# Mutational analysis of an antibody Fv against human FDXACB1

A lysine, the first of an adjacent pair in a surface loop, was the most distinctive residue of the site on human ferredoxin-fold anticodon-binding domain-containing protein 1 (FDXACB1). All structures and binding outcomes described here were computed, and none was measured.

Target sequence: LYPPCYVHDVSFWIDQKKGFDELEFHTVARAVSQDTIISIQFLSRFQHPKTQQVSLCYRLTYQTCDKALTQQQVASMQSQFRKEIQQHLYVIPR

Starting Fv: VH: QVQLVQSGAEVKKPGATVKISCKVSGYTFTDYWMHWVQQAPGKGLEWMGRVDPEDGMTKYDPKFQGRVTITADTSTDTAYMELSSLRSEDTAVYYCARDYYDWSYWAYFDYWGQGTLVTVSS VL: DIVMTQSPDSLAVSLGERATINCKSSQSVLYSPDNKNYLAWYQQKPGQPPKLLIYYASTRESGVPDRFSGSGSGTDFTLTISSLQAEDVAVYYCQQYYSTPTFGQGTKLEQL

Folding the sequences together gives this model.
Amino acid sequence: LYPPCYVHDVSFWIDQKKGFDELEFHTVARAVSQDTIISIQFLSRFQHPKTQQVSLCYRLTYQTCDKALTQQQVASMQSQFRKEIQQHLYVIPR
Amino acid sequence: QVQLVQSGAEVKKPGATVKISCKVSGYTFTDYWMHWVQQAPGKGLEWMGRVDPEDGMTKYDPKFQGRVTITADTSTDTAYMELSSLRSEDTAVYYCARDYYDWSYWAYFDYWGQGTLVTVSS
Amino acid sequence: DIVMTQSPDSLAVSLGERATINCKSSQSVLYSPDNKNYLAWYQQKPGQPPKLLIYYASTRESGVPDRFSGSGSGTDFTLTISSLQAEDVAVYYCQQYYSTPTFGQGTKLEQL
Repeated sequence: LYPPCYVHDVSFWIDQKKGFDELEFHTVARAVSQDTIISIQFLSRFQHPKTQQVSLCYRLTYQTCDKALTQQQVASMQSQFRKEIQQHLYVIPR
Repeated sequence: QVQLVQSGAEVKKPGATVKISCKVSGYTFTDYWMHWVQQAPGKGLEWMGRVDPEDGMTKYDPKFQGRVTITADTSTDTAYMELSSLRSEDTAVYYCARDYYDWSYWAYFDYWGQGTLVTVSS
Repeated sequence: DIVMTQSPDSLAVSLGERATINCKSSQSVLYSPDNKNYLAWYQQKPGQPPKLLIYYASTRESGVPDRFSGSGSGTDFTLTISSLQAEDVAVYYCQQYYSTPTFGQGTKLEQL
């Protein structure tokens, strides 16, 4: 049986002029969560029909094998991750 | 017709600085990023860095960080790469290369300058 | 950095025969948002800059002859020249652009 895991989605508008660096997105996730994020799954791309702005959505799975995670710890990591991607990847979280 | 025309070959001594120009024509300079690529004798192609001509934002490979400065002058449609503290291993052909602008962060290089040989010898 | 490894380092092929060059990346170069492999192939002749042949692993650049084709996905990629012409003698490079651009070491293609 598995330890419990927590699943959070993150979506954000990208800066189409600067571009979106998917590898750096993974790097930031690993750094902020101290490798607690064990899975990052791309879910969808949406292009707004009027503005042509593009948003991306990823699913993050938080789990450890040797320590219990709390909902509060995961929420804190998710909140920090949202801040870090805005600062480093030129995105605007939704 | 897209053209990237680089400045001529240079011979430098160790410790010197070289600045290579890349003048573009046939497209809107600010719509594409400009990259610089080194090709040393007996080695393959190595990415050095890039500049967005629209706002001057740069990114450099850590191997060259601190020694390379890449700039763009939109009044003359010319990109520049300056490499300081030259060493003998910097002897190479240097290319400017245009990427295809898209919404991803990195791209392939569709047009290249003719190359500029820089020879560093004592 | 994503390391790109080509094989073979050199290859000799008779005119009209098939040439195959392989490229392997140390990690996937599939860009999830558009589901494309961010892999390009270049041809370089002596004294000339590289010339783009293929991008997105399999899309031929305008003006590149049909005999050039690219295939592969994820980490394993192949450039195929279906019927070698004399002008195809060159060094060929693969390049990933999923992250900070890196190139394979090159494959020298010669005429037997």

Residues are numbered sequentially along each chain; antibody residues are marked VH or VL, and all others belong to the target. In the starting model, the lysines K17 and K18 met acidic residues of CDR-H2. CDR-H3 lay along the same target loop through F20 and D21, while VL covered helix residues E22 and L23 and the neighbouring strands.

## 1. VH W33F and VL P33T

VH W33, in CDR-H1, rested against K18. VL P33, in CDR-L1, contacted F20, F42 and L56, and its backbone hydrogen-bonded to R45. The predicted affinity of the double mutant trailed far behind that of the starting design, which remained the parent. The complex could not be modelled reliably. A smaller aromatic ring or the loss of proline's rigidity may have been responsible, but their effects could not be separated.

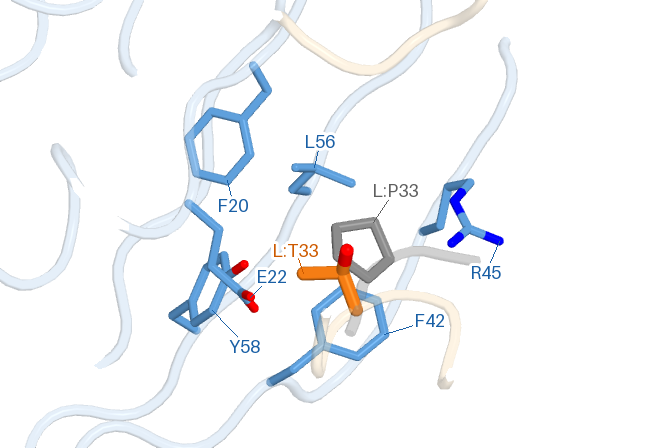
VL P33T is shown with the old side chain in gray, the new in orange, and target residues F20, E22, F42, R45, L56 and Y58 in blue. Only one of the repeated predictions is pictured each time, with dashes for its possible hydrogen bonds; the text goes by what most predictions agree on, which may be fewer bonds.

## 2. VH W33Y and VH A107R

The tryptophan against K18 became tyrosine, and VH A107, a CDR-H3 residue without a stable contact, became arginine. This pair outperformed the parent in the prediction and was carried forward. VH Y33 only grazed K17 and K18, and VL P33 lost contact with F20, but VH R107 hydrogen-bonded to the K17 backbone. Arginine's long reach offered a plausible explanation, although neither mutation was tested alone.

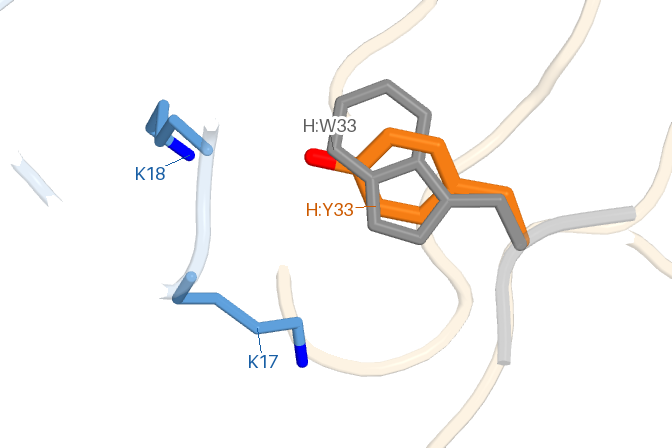
VH W33Y is shown beside target K17 and K18.

## 3. VH W103V

VH W103, in CDR-H3, lay against I14 and R45 and shared a main-chain hydrogen bond with F20. By the model's reckoning, the valine variant bound about as well as the parent, which was retained. Valine preserved these contacts, while VH Y33 settled against K18 and VH D52 against K17. The large indole ring therefore seemed dispensable.

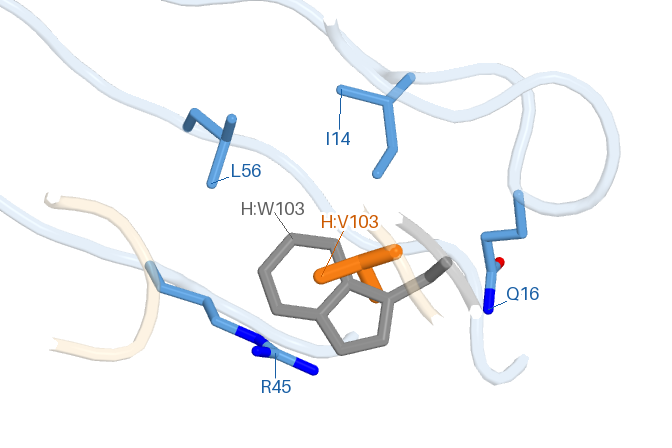
VH W103V is shown among target I14, Q16, R45 and L56.

## 4. VH Y33E

Glutamate replaced VH Y33, which had only brushed K17 and K18. Computed target engagement was comparable to that of the parent, and tyrosine was kept. The glutamate found no lasting partner, although VL P33 regained contact with F20. Negative charge near the lysines apparently added little without a salt bridge.

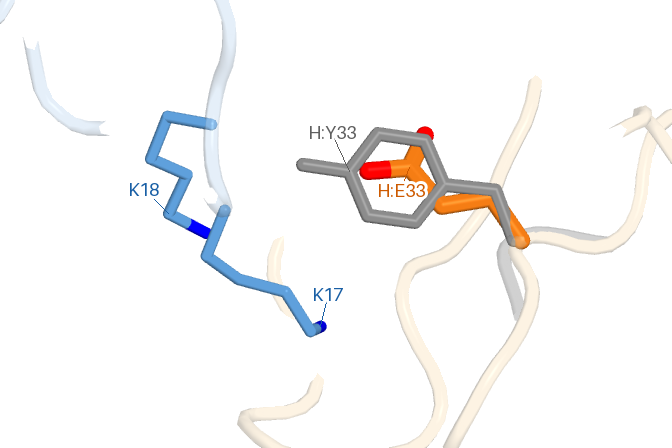
VH Y33E is shown with target K17 and K18.

## 5. VH R107A and VL Y98F

VH R107 bonded to the K17 backbone, while VL Y98, in CDR-L3, hydrogen-bonded to E22 and leaned on E22 and L23. The prediction flagged a large possible loss of affinity, and the parent stood. No dependable binding arrangement emerged. Both mutations removed hydrogen-bond donors, the guanidinium group and the phenolic hydroxyl, so either or both could have contributed.

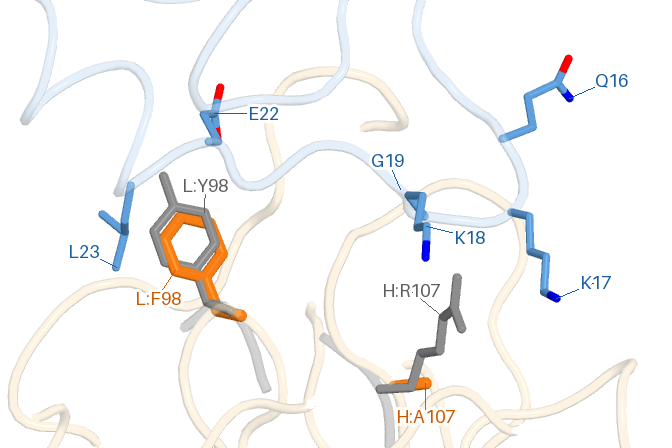
VL Y98F and VH R107A are shown with target Q16, K17, K18, G19, E22 and L23.

## 6. VH W103I

Isoleucine replaced the tryptophan that touched I14 and R45 and bonded to the F20 backbone. With this mutation in place, the Fv was predicted to outbind the parent, and it became the new parent. VH I103 kept the F20 bond and the R45 contact, but no added contact explained the gain. An aliphatic side chain somewhat larger than valine may simply have fitted better.

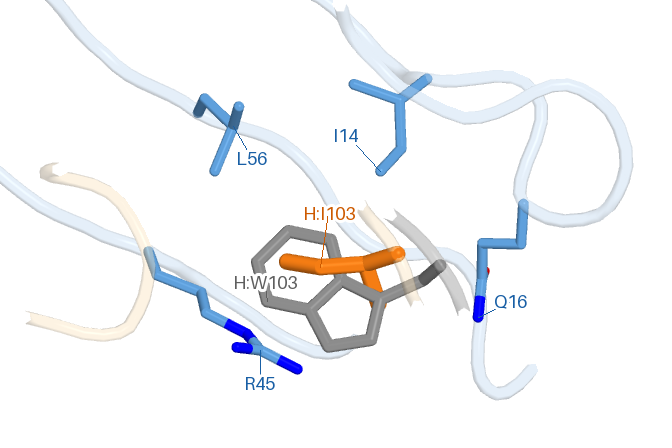
VH W103I is shown among target I14, Q16, R45 and L56.

## 7. VH I103M

VH I103, which touched R45 and paired with the F20 backbone, was changed to methionine. The modelled affinity roughly equalled that of the parent, so isoleucine stayed. Methionine kept the backbone bond and contacted I14 instead of R45, while VH R107 gained a hydrogen bond to the K18 backbone. The position seemed to accept medium-sized hydrophobic residues, branched or not.

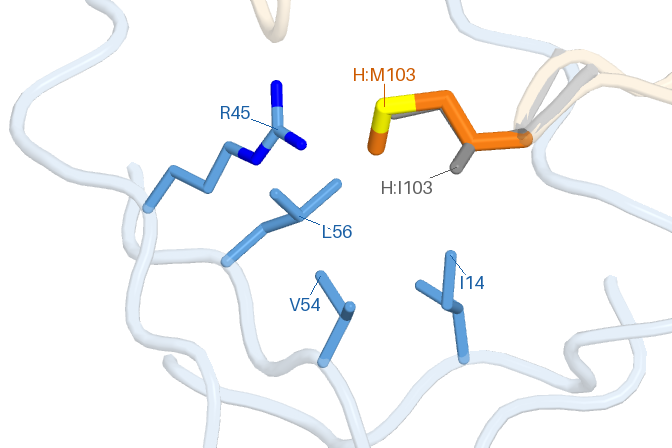
VH I103M is shown with target I14, R45, V54 and L56.

## 8. VH Y101V

VH Y101, in CDR-H3, lay against K17. The valine variant underperformed the parent by a wide margin in the prediction and was set aside. Its position on the target was uncertain. An aromatic ring can cover the aliphatic stem of a lysine, and valine was probably too short to do so.

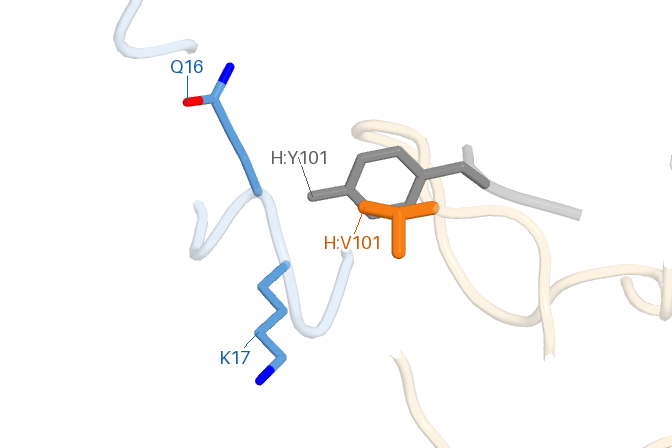
VH Y101V is shown beside target Q16 and K17.

## 9. VH M57G

Glycine replaced VH M57, a CDR-H2 residue in marginal contact with K18. The model judged this variant about as good a binder as the parent, which was kept. Glycine made no stable contact. Packing appeared between VH E54 and K17, VH I103 and I14, and VL P33 and F20, while K17 lost its polar links to VH T30, VH D52 and VH R107. These shifts may have cancelled, with methionine itself contributing little.

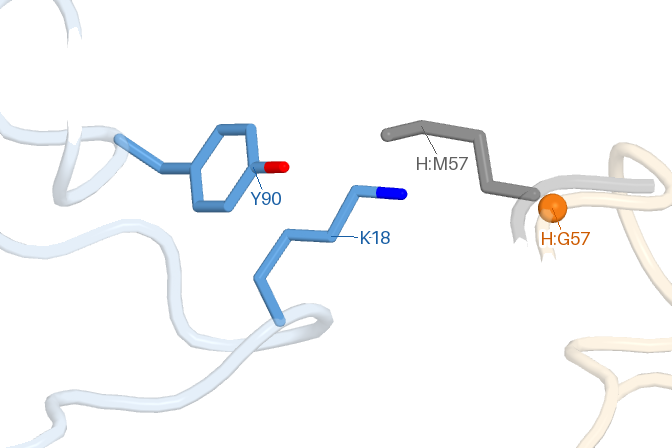
VH M57G is shown with target K18 and Y90.

## 10. VH M57E

The same methionine at the edge of K18 was changed to glutamate. Predicted target engagement improved relative to the parent, and the mutation was carried forward. VH E57 formed a salt bridge with K18 and a hydrogen bond with Y90. Because removing the side chain had been neutral, the benefit probably came from these new polar interactions.

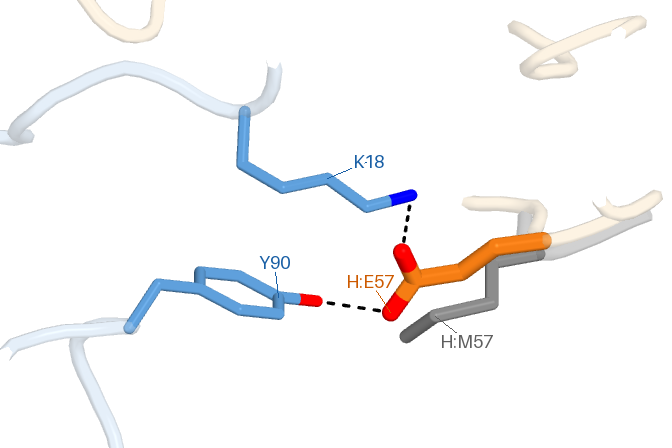
VH M57E is shown with target K18 and Y90.

## 11. VH W106R

VH W106, in CDR-H3, donated a hydrogen bond to D21. The model flagged arginine here as a possible affinity loss, and the parent was retained. Although opposite in charge to D21, arginine held no contact, and VH K59 bridged to D21 instead. Hydrogen bonds formed from the VH I103 backbone to Q16 and from VH R107 to the K18 backbone. However, VH Y101 lost its bond to the Q16 backbone, and VH I103 and VH Y105 lost theirs to F20, suggesting that CDR-H3 had slipped out of register.

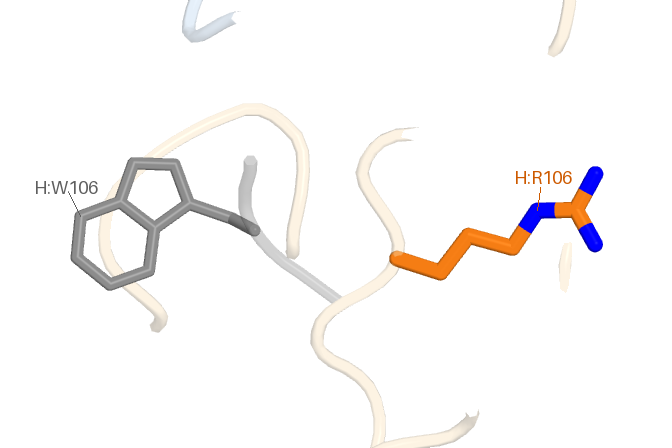
VH W106R is shown with the parent superimposed on the new pose and no target residue near enough to draw.

## 12. VH E54V

VH E54, in CDR-H2, formed a salt bridge with K17. With valine in its place, the Fv was expected to bind far more weakly than the parent, and glutamate was kept. The model could not place this variant with confidence. Losing a charged partner for K17 was the likely cause.

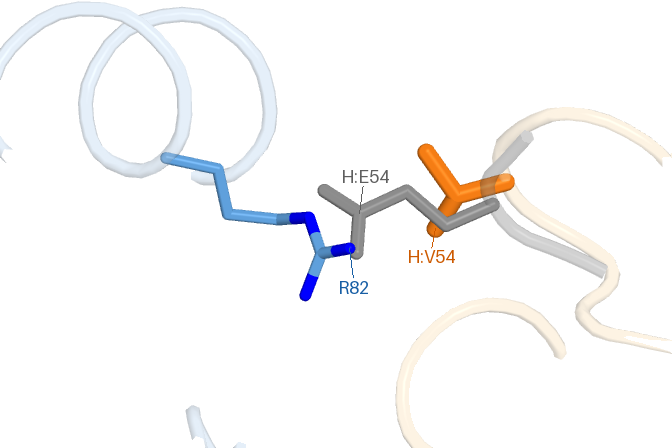
VH E54V is shown near target R82, with the parent superimposed on the new pose.

## 13. VL Q27M

VL Q27, in CDR-L1, scarcely reached L23. The predicted affinity with methionine trailed that of the parent, and the mutation was dropped. Methionine packed against L23, VH Y33 bonded to the K18 backbone, VH I103 touched V54, and VH Y105 exchanged G19 for I14. Meanwhile, the hydrogen bonds from VH Y101 to Q16 and from VH I103 to F20 disappeared. Closer packing at the periphery may thus have disturbed the centre.

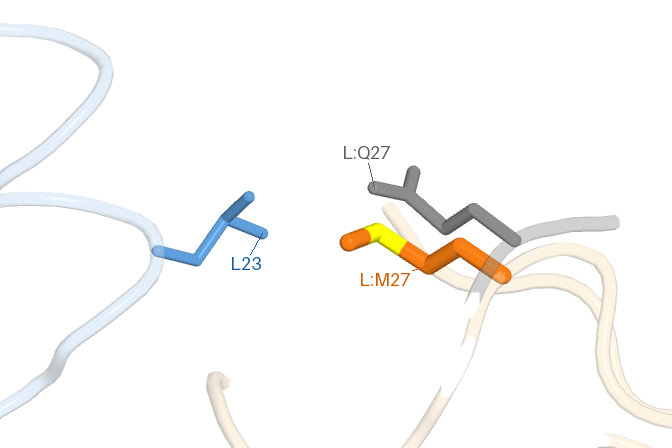
VL Q27M is shown beside target L23.

## 14. VH D102E and VH R107Q

In CDR-H3, VH D102 grazed Q16 and VH R107 bonded to the K17 backbone. The double mutant underperformed the parent in the computation and was not adopted. VH E102 remained marginal to Q16, and VH Q107 had no persistent contact. VH Y101 lost its bond to Q16, although the VL P33 backbone gained one to R45. Glutamine may have been too short to replace arginine, but its effect was not isolated.

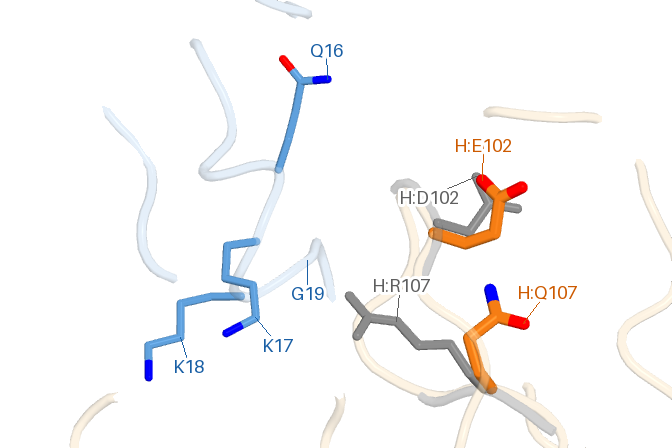
VH R107Q and VH D102E are shown with target Q16, K17, K18 and G19.

## The preferred design and the requirements of the site

Design 10 ranked highest, with predicted binding far stronger than that of the starting Fv. It carried VH W33Y, VH M57E, VH W103I and VH A107R, with VL unchanged.

Final Fv: VH: QVQLVQSGAEVKKPGATVKISCKVSGYTFTDYYMHWVQQAPGKGLEWMGRVDPEDGETKYDPKFQGRVTITADTSTDTAYMELSSLRSEDTAVYYCARDYYDISYWRYFDYWGQGTLVTVSS VL: DIVMTQSPDSLAVSLGERATINCKSSQSVLYSPDNKNYLAWYQQKPGQPPKLLIYYASTRESGVPDRFSGSGSGTDFTLTISSLQAEDVAVYYCQQYYSTPTFGQGTKLEQL

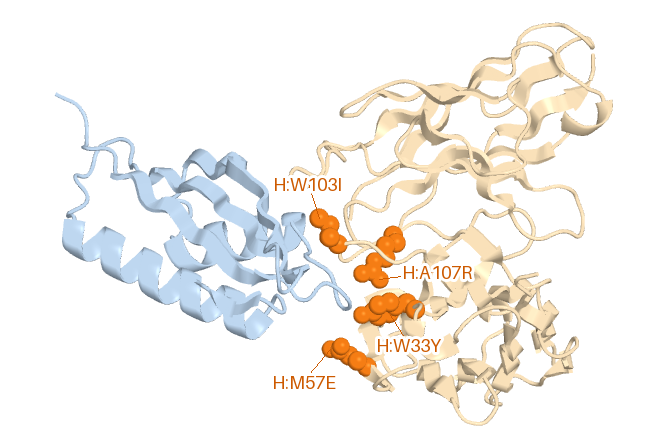
The final complex is shown with the target in pale blue, the Fv in pale orange, and side chains differing from the start as orange spheres.

The predictions favored carboxylates placed to pair directly with K17 and K18, at VH positions 52, 54, 55 and 57. They also favored an aromatic VH Y101 against K17, a medium-sized hydrophobic residue at VH 103, and VH W106 bonded to D21, with VH I103 and VH Y105 pairing with the F20 backbone. A long hydrogen-bond donor at VH 107, VL Y98 at E22 and L23, and VL P33 against F42 and L56 were supported less directly, having been varied only in double mutants. VH 33 accepted either tyrosine or glutamate.

The predictions argued against replacing the partners of K17 with short nonpolar residues, and against adding charge or peripheral packing at the expense of the hydrogen bonds between CDR-H3 and the backbone of Q16 and F20.